A binder for this DUF1844 domain-containing protein, from an Actinomycetota bacterium, has to cover a long, mostly helical surface where greasy side chains lie close to charged ones. The problem is to bury the former without stranding the latter. We start with an 88-residue minibinder built on two helices.

Target: MNMPNNSTTPQESEIDISEAAEALAETRQRLAEIPAEIVVVNHVMGLYELAAIHLSAQPPRLFEAALAIDAVACLVEGLEGRLGDEEATLKLALDNIRIAFVQIKDAMLKEEEETA

Starting binder: MDFFKKMRRYMLKRYGKQFKEIYELVIKAAMALLRYIQKNGTPNEEVEELLKEVIQLARWAQTMLDLYEDFLEEEEERERERERRRRR

All structures and outcomes here are computed, so experiments might tell a different story. Every swap is in the binder, and each variant is made from and compared with the running best.

## Variant 1

In K39R/E46Y/M64Y, the old lysine pairs with target D16, the glutamate rests on target I17 and the methionine on target N42. The calculation has no real preference, so the starting design stays. All three replacements keep the same partners, suggesting that the extra bulk adds little.

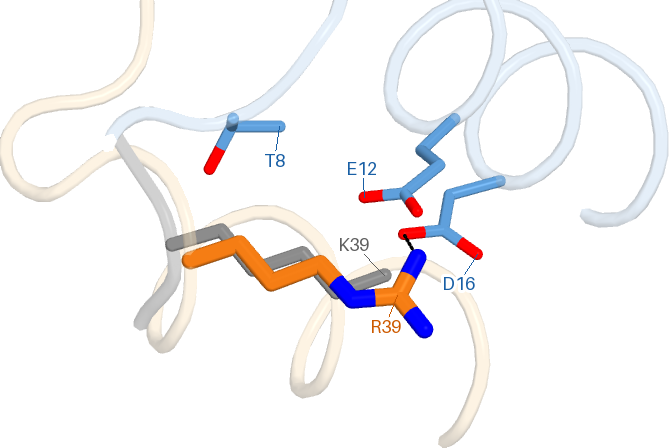
K39R near target T8, E12 and D16, with the old side chain gray, the new one orange and target residues blue. Only one of the repeated predictions is pictured each time, with dashes for its possible hydrogen bonds; the text goes by what most predictions agree on, which may be fewer bonds.

## Variant 2

R8V/Q18I/K39R replaces an arginine that touches target M45 and pairs with E49, a glutamine grazing target I34, and the lysine at target D16. This set is favored by the calculation and becomes the running best.

V8 gives up its salt bridge but keeps target M45, I18 settles against target I34, and R39 retains its charge pair. Better hydrophobic packing plausibly outweighs the lost bridge, though no swap is tested alone.

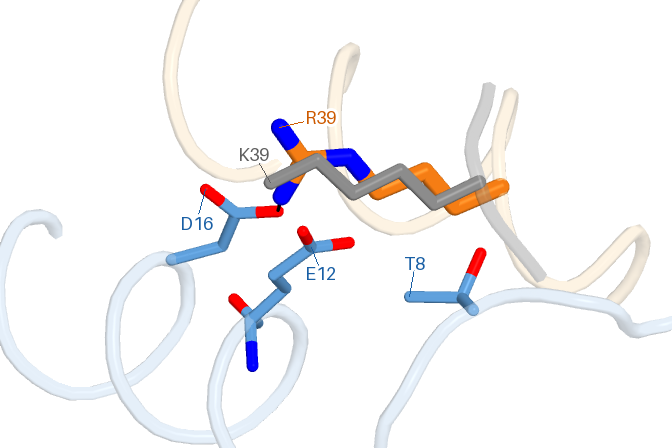
K39R beside target T8, E12 and D16.

## Variant 3

F4Y/Y36L alters two aromatics: F4 leans on target Y48, while Y36 covers target S13 and I17 and has a backbone hydrogen bond to D16. The calculation disfavors the pair.

Y4 adds contact with target M45 and a hydrogen bond to E49, but L36 loses the backbone bond, as does binder M64 at target N42. Those losses may outweigh the gains.

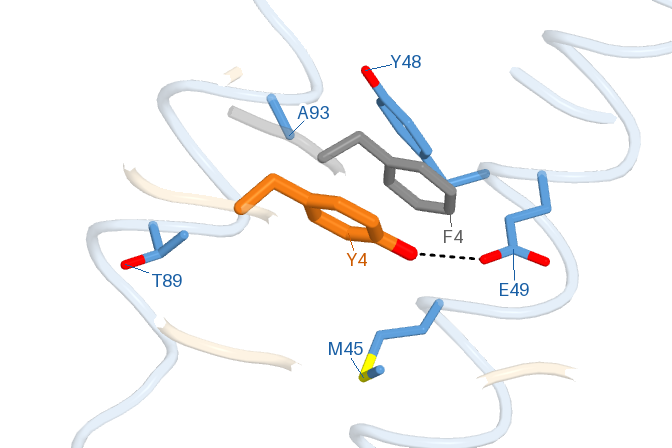
F4Y among target M45, Y48 and E49.

## Variant 4

A32L/R39S/L57G changes an alanine against target E19 and A20, the arginine paired with target D16, and a leucine on target T27. It is strongly disfavored, with no reliable binding arrangement predicted. Leucine may crowd the alanine's space, serine cannot form a salt bridge, and glycine tends to loosen helices.

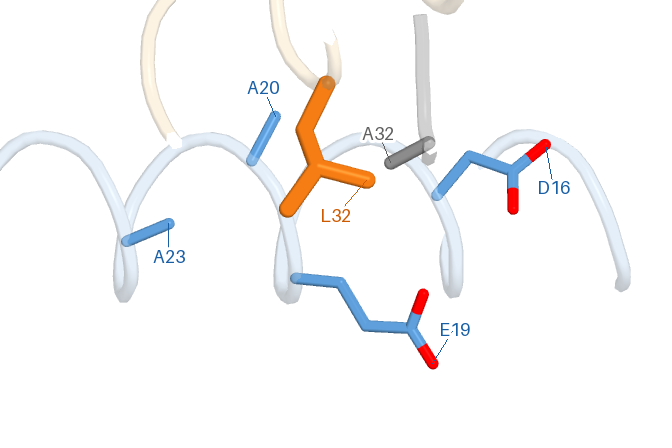
A32L facing target D16, E19, A20 and A23.

## Variant 5

Next is F3V/I22M/R39K. F3 lies on target T89, L92 and A93, I22 on target R30 and L31, and R39 pairs with target D16. The calculation comes down heavily against it and cannot place the binder with confidence. Lysine served at 39 in the starting design, so suspicion leans toward the other swaps, without a clear mechanism.

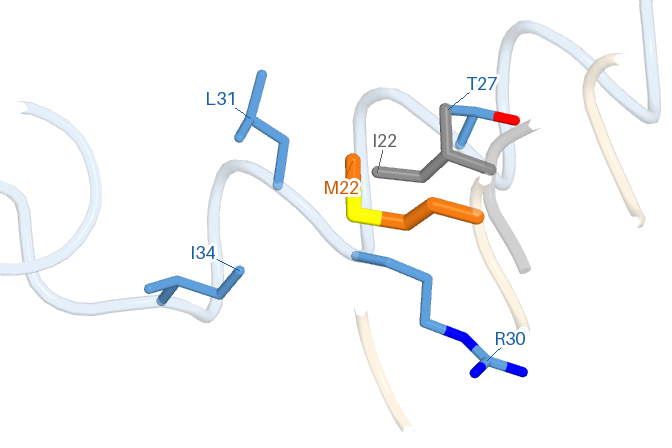
I22M near target T27, R30, L31 and I34.

## Variant 6

L25M/A32E/N40M replaces residues that touch target E26, sit against target E19 and A20, and hydrogen-bond to target S13, respectively. This too is sharply disfavored, leaving the complex uncertain. Glutamate at 32 would bring bulk and negative charge toward an acidic patch, and methionine cannot reproduce asparagine's hydrogen bonding. Either could contribute.

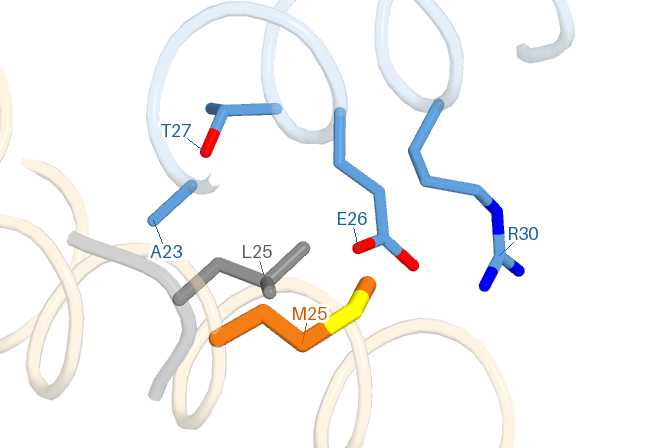
L25M, laid onto the earlier design's pose, near target A23, E26, T27 and R30.

## Variant 7

In F3L/E21G/L57Q, the outgoing residues are the ring on target T89, L92 and A93, a glutamate paired with target R30, and the leucine on target T27. The calculation disfavors it by a wide margin, again without a trustworthy complex. Removing a salt bridge, putting glycine in a helix and making a greasy contact polar are all plausible costs.

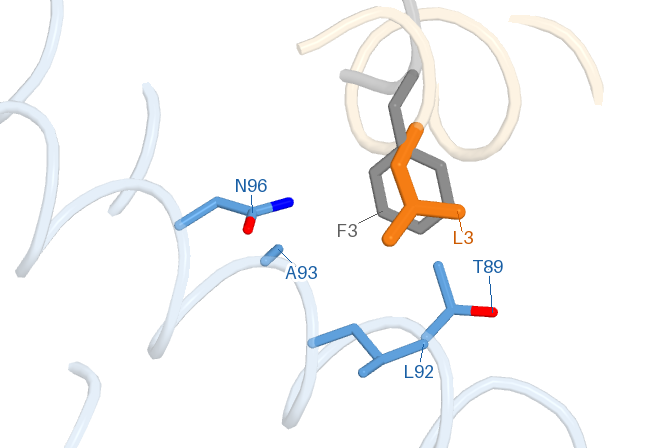
F3L beside target T89, L92, A93 and N96.

## Variant 8

M7L/Y10R changes a methionine touching target M45, T89 and L90, and a tyrosine resting on target E86. Strongly favored by the calculation, it takes over as the running best.

L7 nestles against target M45, E86 and L90. R10 still touches target E86, but adds a salt bridge to it and a hydrogen bond to T89. Matching that acid with a positive charge likely helps, although the two swaps share the credit.

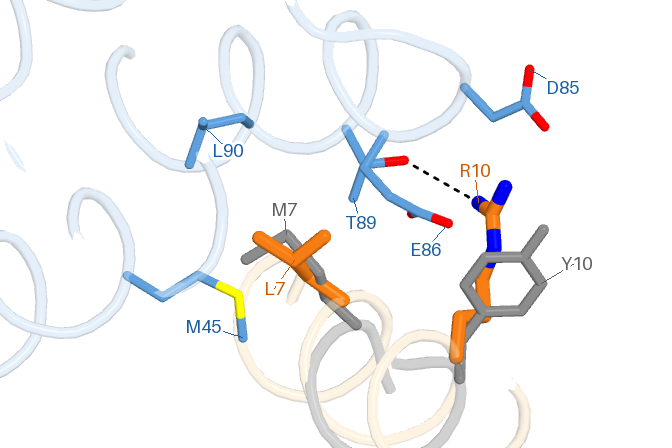
M7L and Y10R with target M45, D85, E86, T89 and L90.

## Variant 9

R14K/I22N swaps the arginine paired with target D85 and the isoleucine on target R30 and L31. The calculation is essentially indifferent, and the running best stands. K14 reaches both target D85 and E86, while N22 only brushes its neighbors. Either a gain offsets a loss, or close packing at 22 matters little.

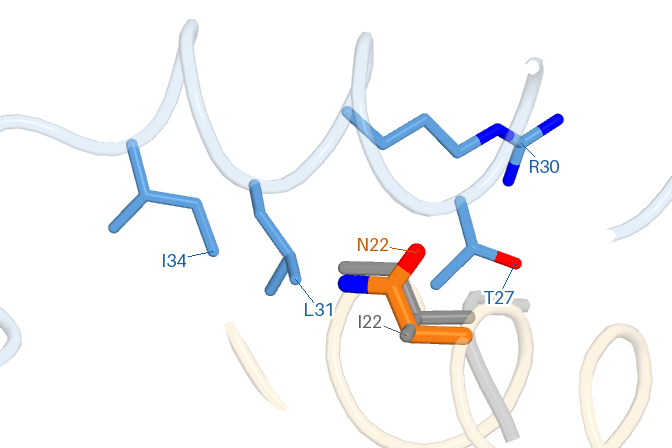
I22N near target T27, R30, L31 and I34.

## Variant 10

M11Q/I22L/R88S involves a methionine touching target V41, N42, M45 and E86, the isoleucine on target R30 and L31, and a terminal arginine with no lasting partner. The result is disfavored.

Q11 keeps only target M45, L22 trades target L31 for T27, and S88 stays unengaged. Since position 22 accepted asparagine in variant 9, the lost methionine packing is the likelier cause.

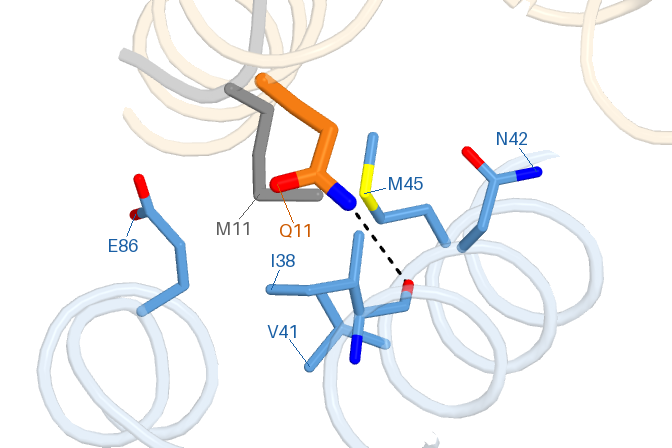
M11Q among target I38, V41, N42, M45 and E86.

## Variant 11

D70H/E74R replaces two second-helix acids, neither in steady contact with the target. The calculation disfavors the change. H70 remains unengaged, while R74 touches target I53 and forms a salt bridge with E49. Binder M11 loses target N42, but the contacts do not clearly explain the decline.

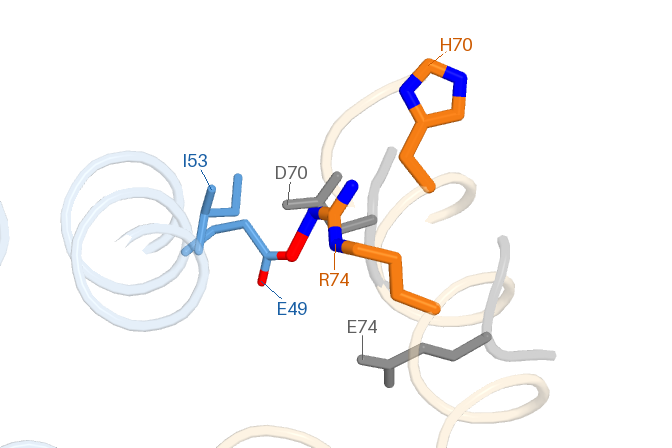
E74R and D70H near target E49 and I53, with the old binder laid onto the new pose.

## Variant 12

F3P/M11Q/E46R changes the ring now on target L92, A93 and N96, the well-connected methionine at 11, and the glutamate on target I17. It is heavily disfavored.

P3 loses target N96, Q11 again holds only target M45, and R46 merely skims target I17 and A21. Thinner packing at all three sites may be responsible, and the repeat adds to the case against glutamine at 11.

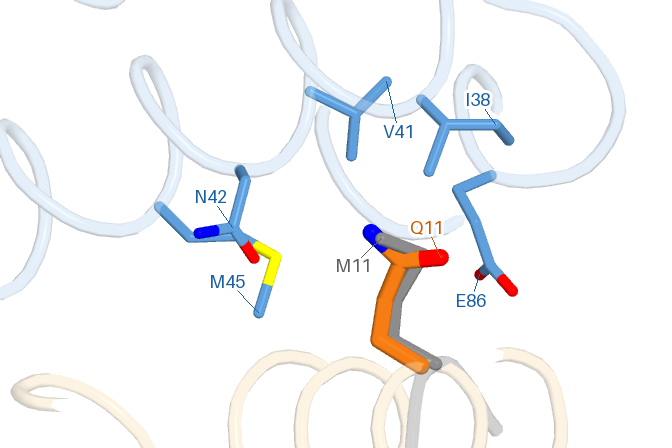
M11Q beside target V41, N42, M45 and E86.

## Variant 13

A29P/L50Y/V54Y replaces three residues that converge on target L24, with A29 also touching target A20 and L50 target A21. The calculation strongly disfavors it and finds no dependable fit. Proline probably disrupts the middle of the first helix, and two tyrosines may overfill the space.

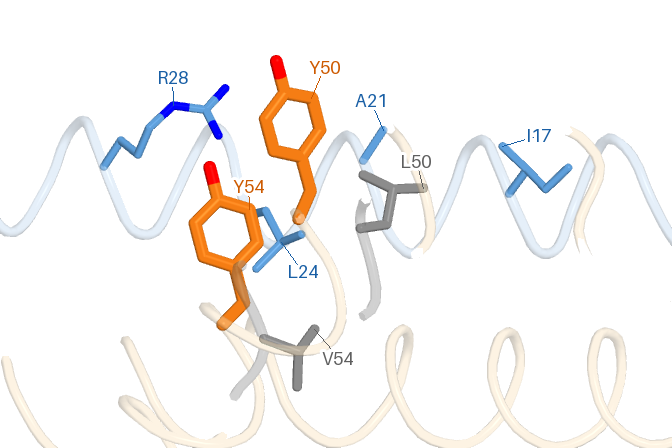
L50Y and V54Y, laid onto the earlier design's pose, near target I17, A21, L24 and R28.

## Variant 14

F3L/A29S/Y36F alters the ring on target L92, A93 and N96, the alanine on target A20 and L24, and the tyrosine over target S13 and I17. These swaps are disfavored.

L3 exchanges target N96 for T89, S29 adds a hydrogen bond to the backbone of target A20, and F36 keeps the tyrosine's contacts. Binder M1 loses its backbone bond to target N96, and M11 loses target N42. A polar group against a greasy patch may cost something, but the cause is unresolved.

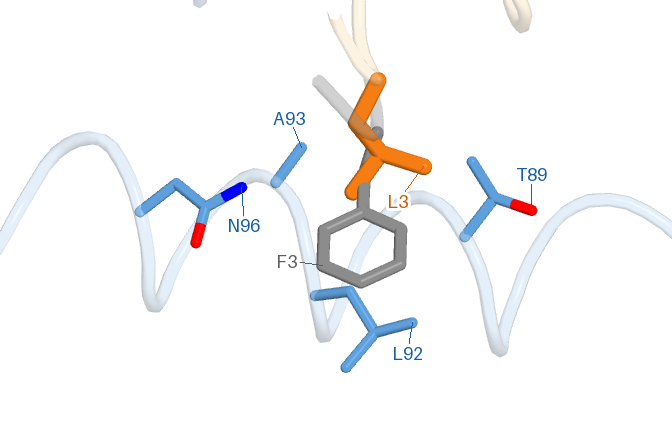
F3L with target T89, L92, A93 and N96.

## Variant 15

In M1P/F3P/L67V, the old methionine's backbone bonds to target N96, F3 covers target L92, A93 and N96, and L67 touches target M45 and E49. The calculation favors this combination, making it the running best.

P1 has no steady partner, P3 keeps all three of the ring's contacts, and V67 keeps target M45. Binder F19 gains target N42, and Y68 gains target M45. Proline is often tolerated at the start of a helix, and the new packing may help. Since F3P also appears in variant 12, its companions evidently matter.

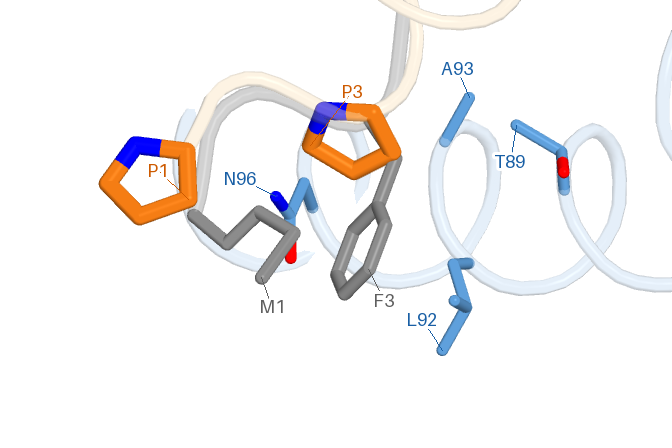
F3P and M1P near target T89, L92, A93 and N96.

## Variant 16

M64I/D70H replaces a methionine that touches target N42 and H43, with a backbone bond to N42, and an aspartate now near the like-charged target E49. The pair is disfavored by the calculation.

H70 removes that repulsion, but I64 only grazes target N42, and binder F19 and Y68 lose their packing there. Branched isoleucine may fit poorly, though D70H also features in the disfavored variant 11.

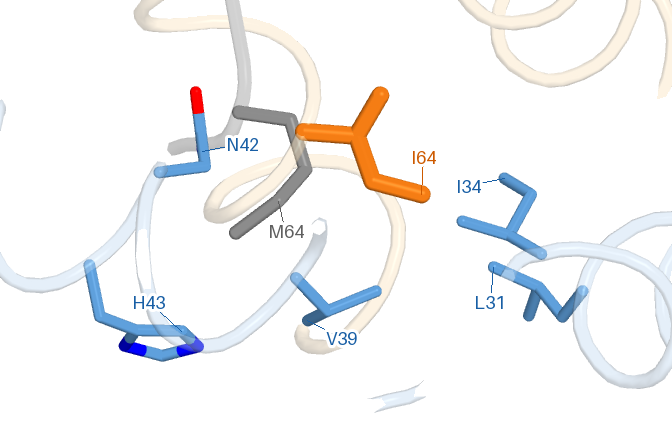
M64I near target V39, N42 and H43.

## What this target wants

The overall best is variant 15, carrying M1P/F3P/M7L/R8V/Y10R/Q18I/K39R/L67V. The calculation favors it strongly over the start and models its interface with confidence.

Final binder: PDPFKKLVRRMLKRYGKIFKEIYELVIKAAMALLRYIQRNGTPNEEVEELLKEVIQLARWAQTMLDVYEDFLEEEEERERERERRRRR

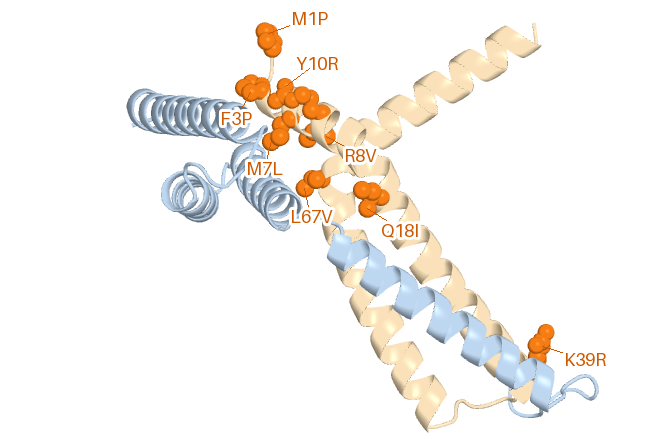
The final complex, with the target pale blue, the binder pale orange and side chains that differ from the start as orange spheres.

The predictions favor hydrophobic side chains at binder positions 4, 7, 8, 11 and 67 around target M45, and at 18 against target I34. Methionines at 11 and 64 suit the region around target N42. Positive charges at 10 and 14 meet target E86 and D85, and those at 35 and 39 meet target D16, while binder E21 pairs with target R30. The best designs keep alanines at 29 and 32 against target A20, a tyrosine at 36, and aliphatic residues at 50, 54 and 57 along target L24 and T27.

Because the swaps come in groups, the warnings are tentative. The predictions argue against glutamine at 11, bulk at 32 or around target L24, and glycine or proline in mid-helix. An added hydrogen bond or salt bridge is no assurance of better predicted binding, especially when existing contacts are lost.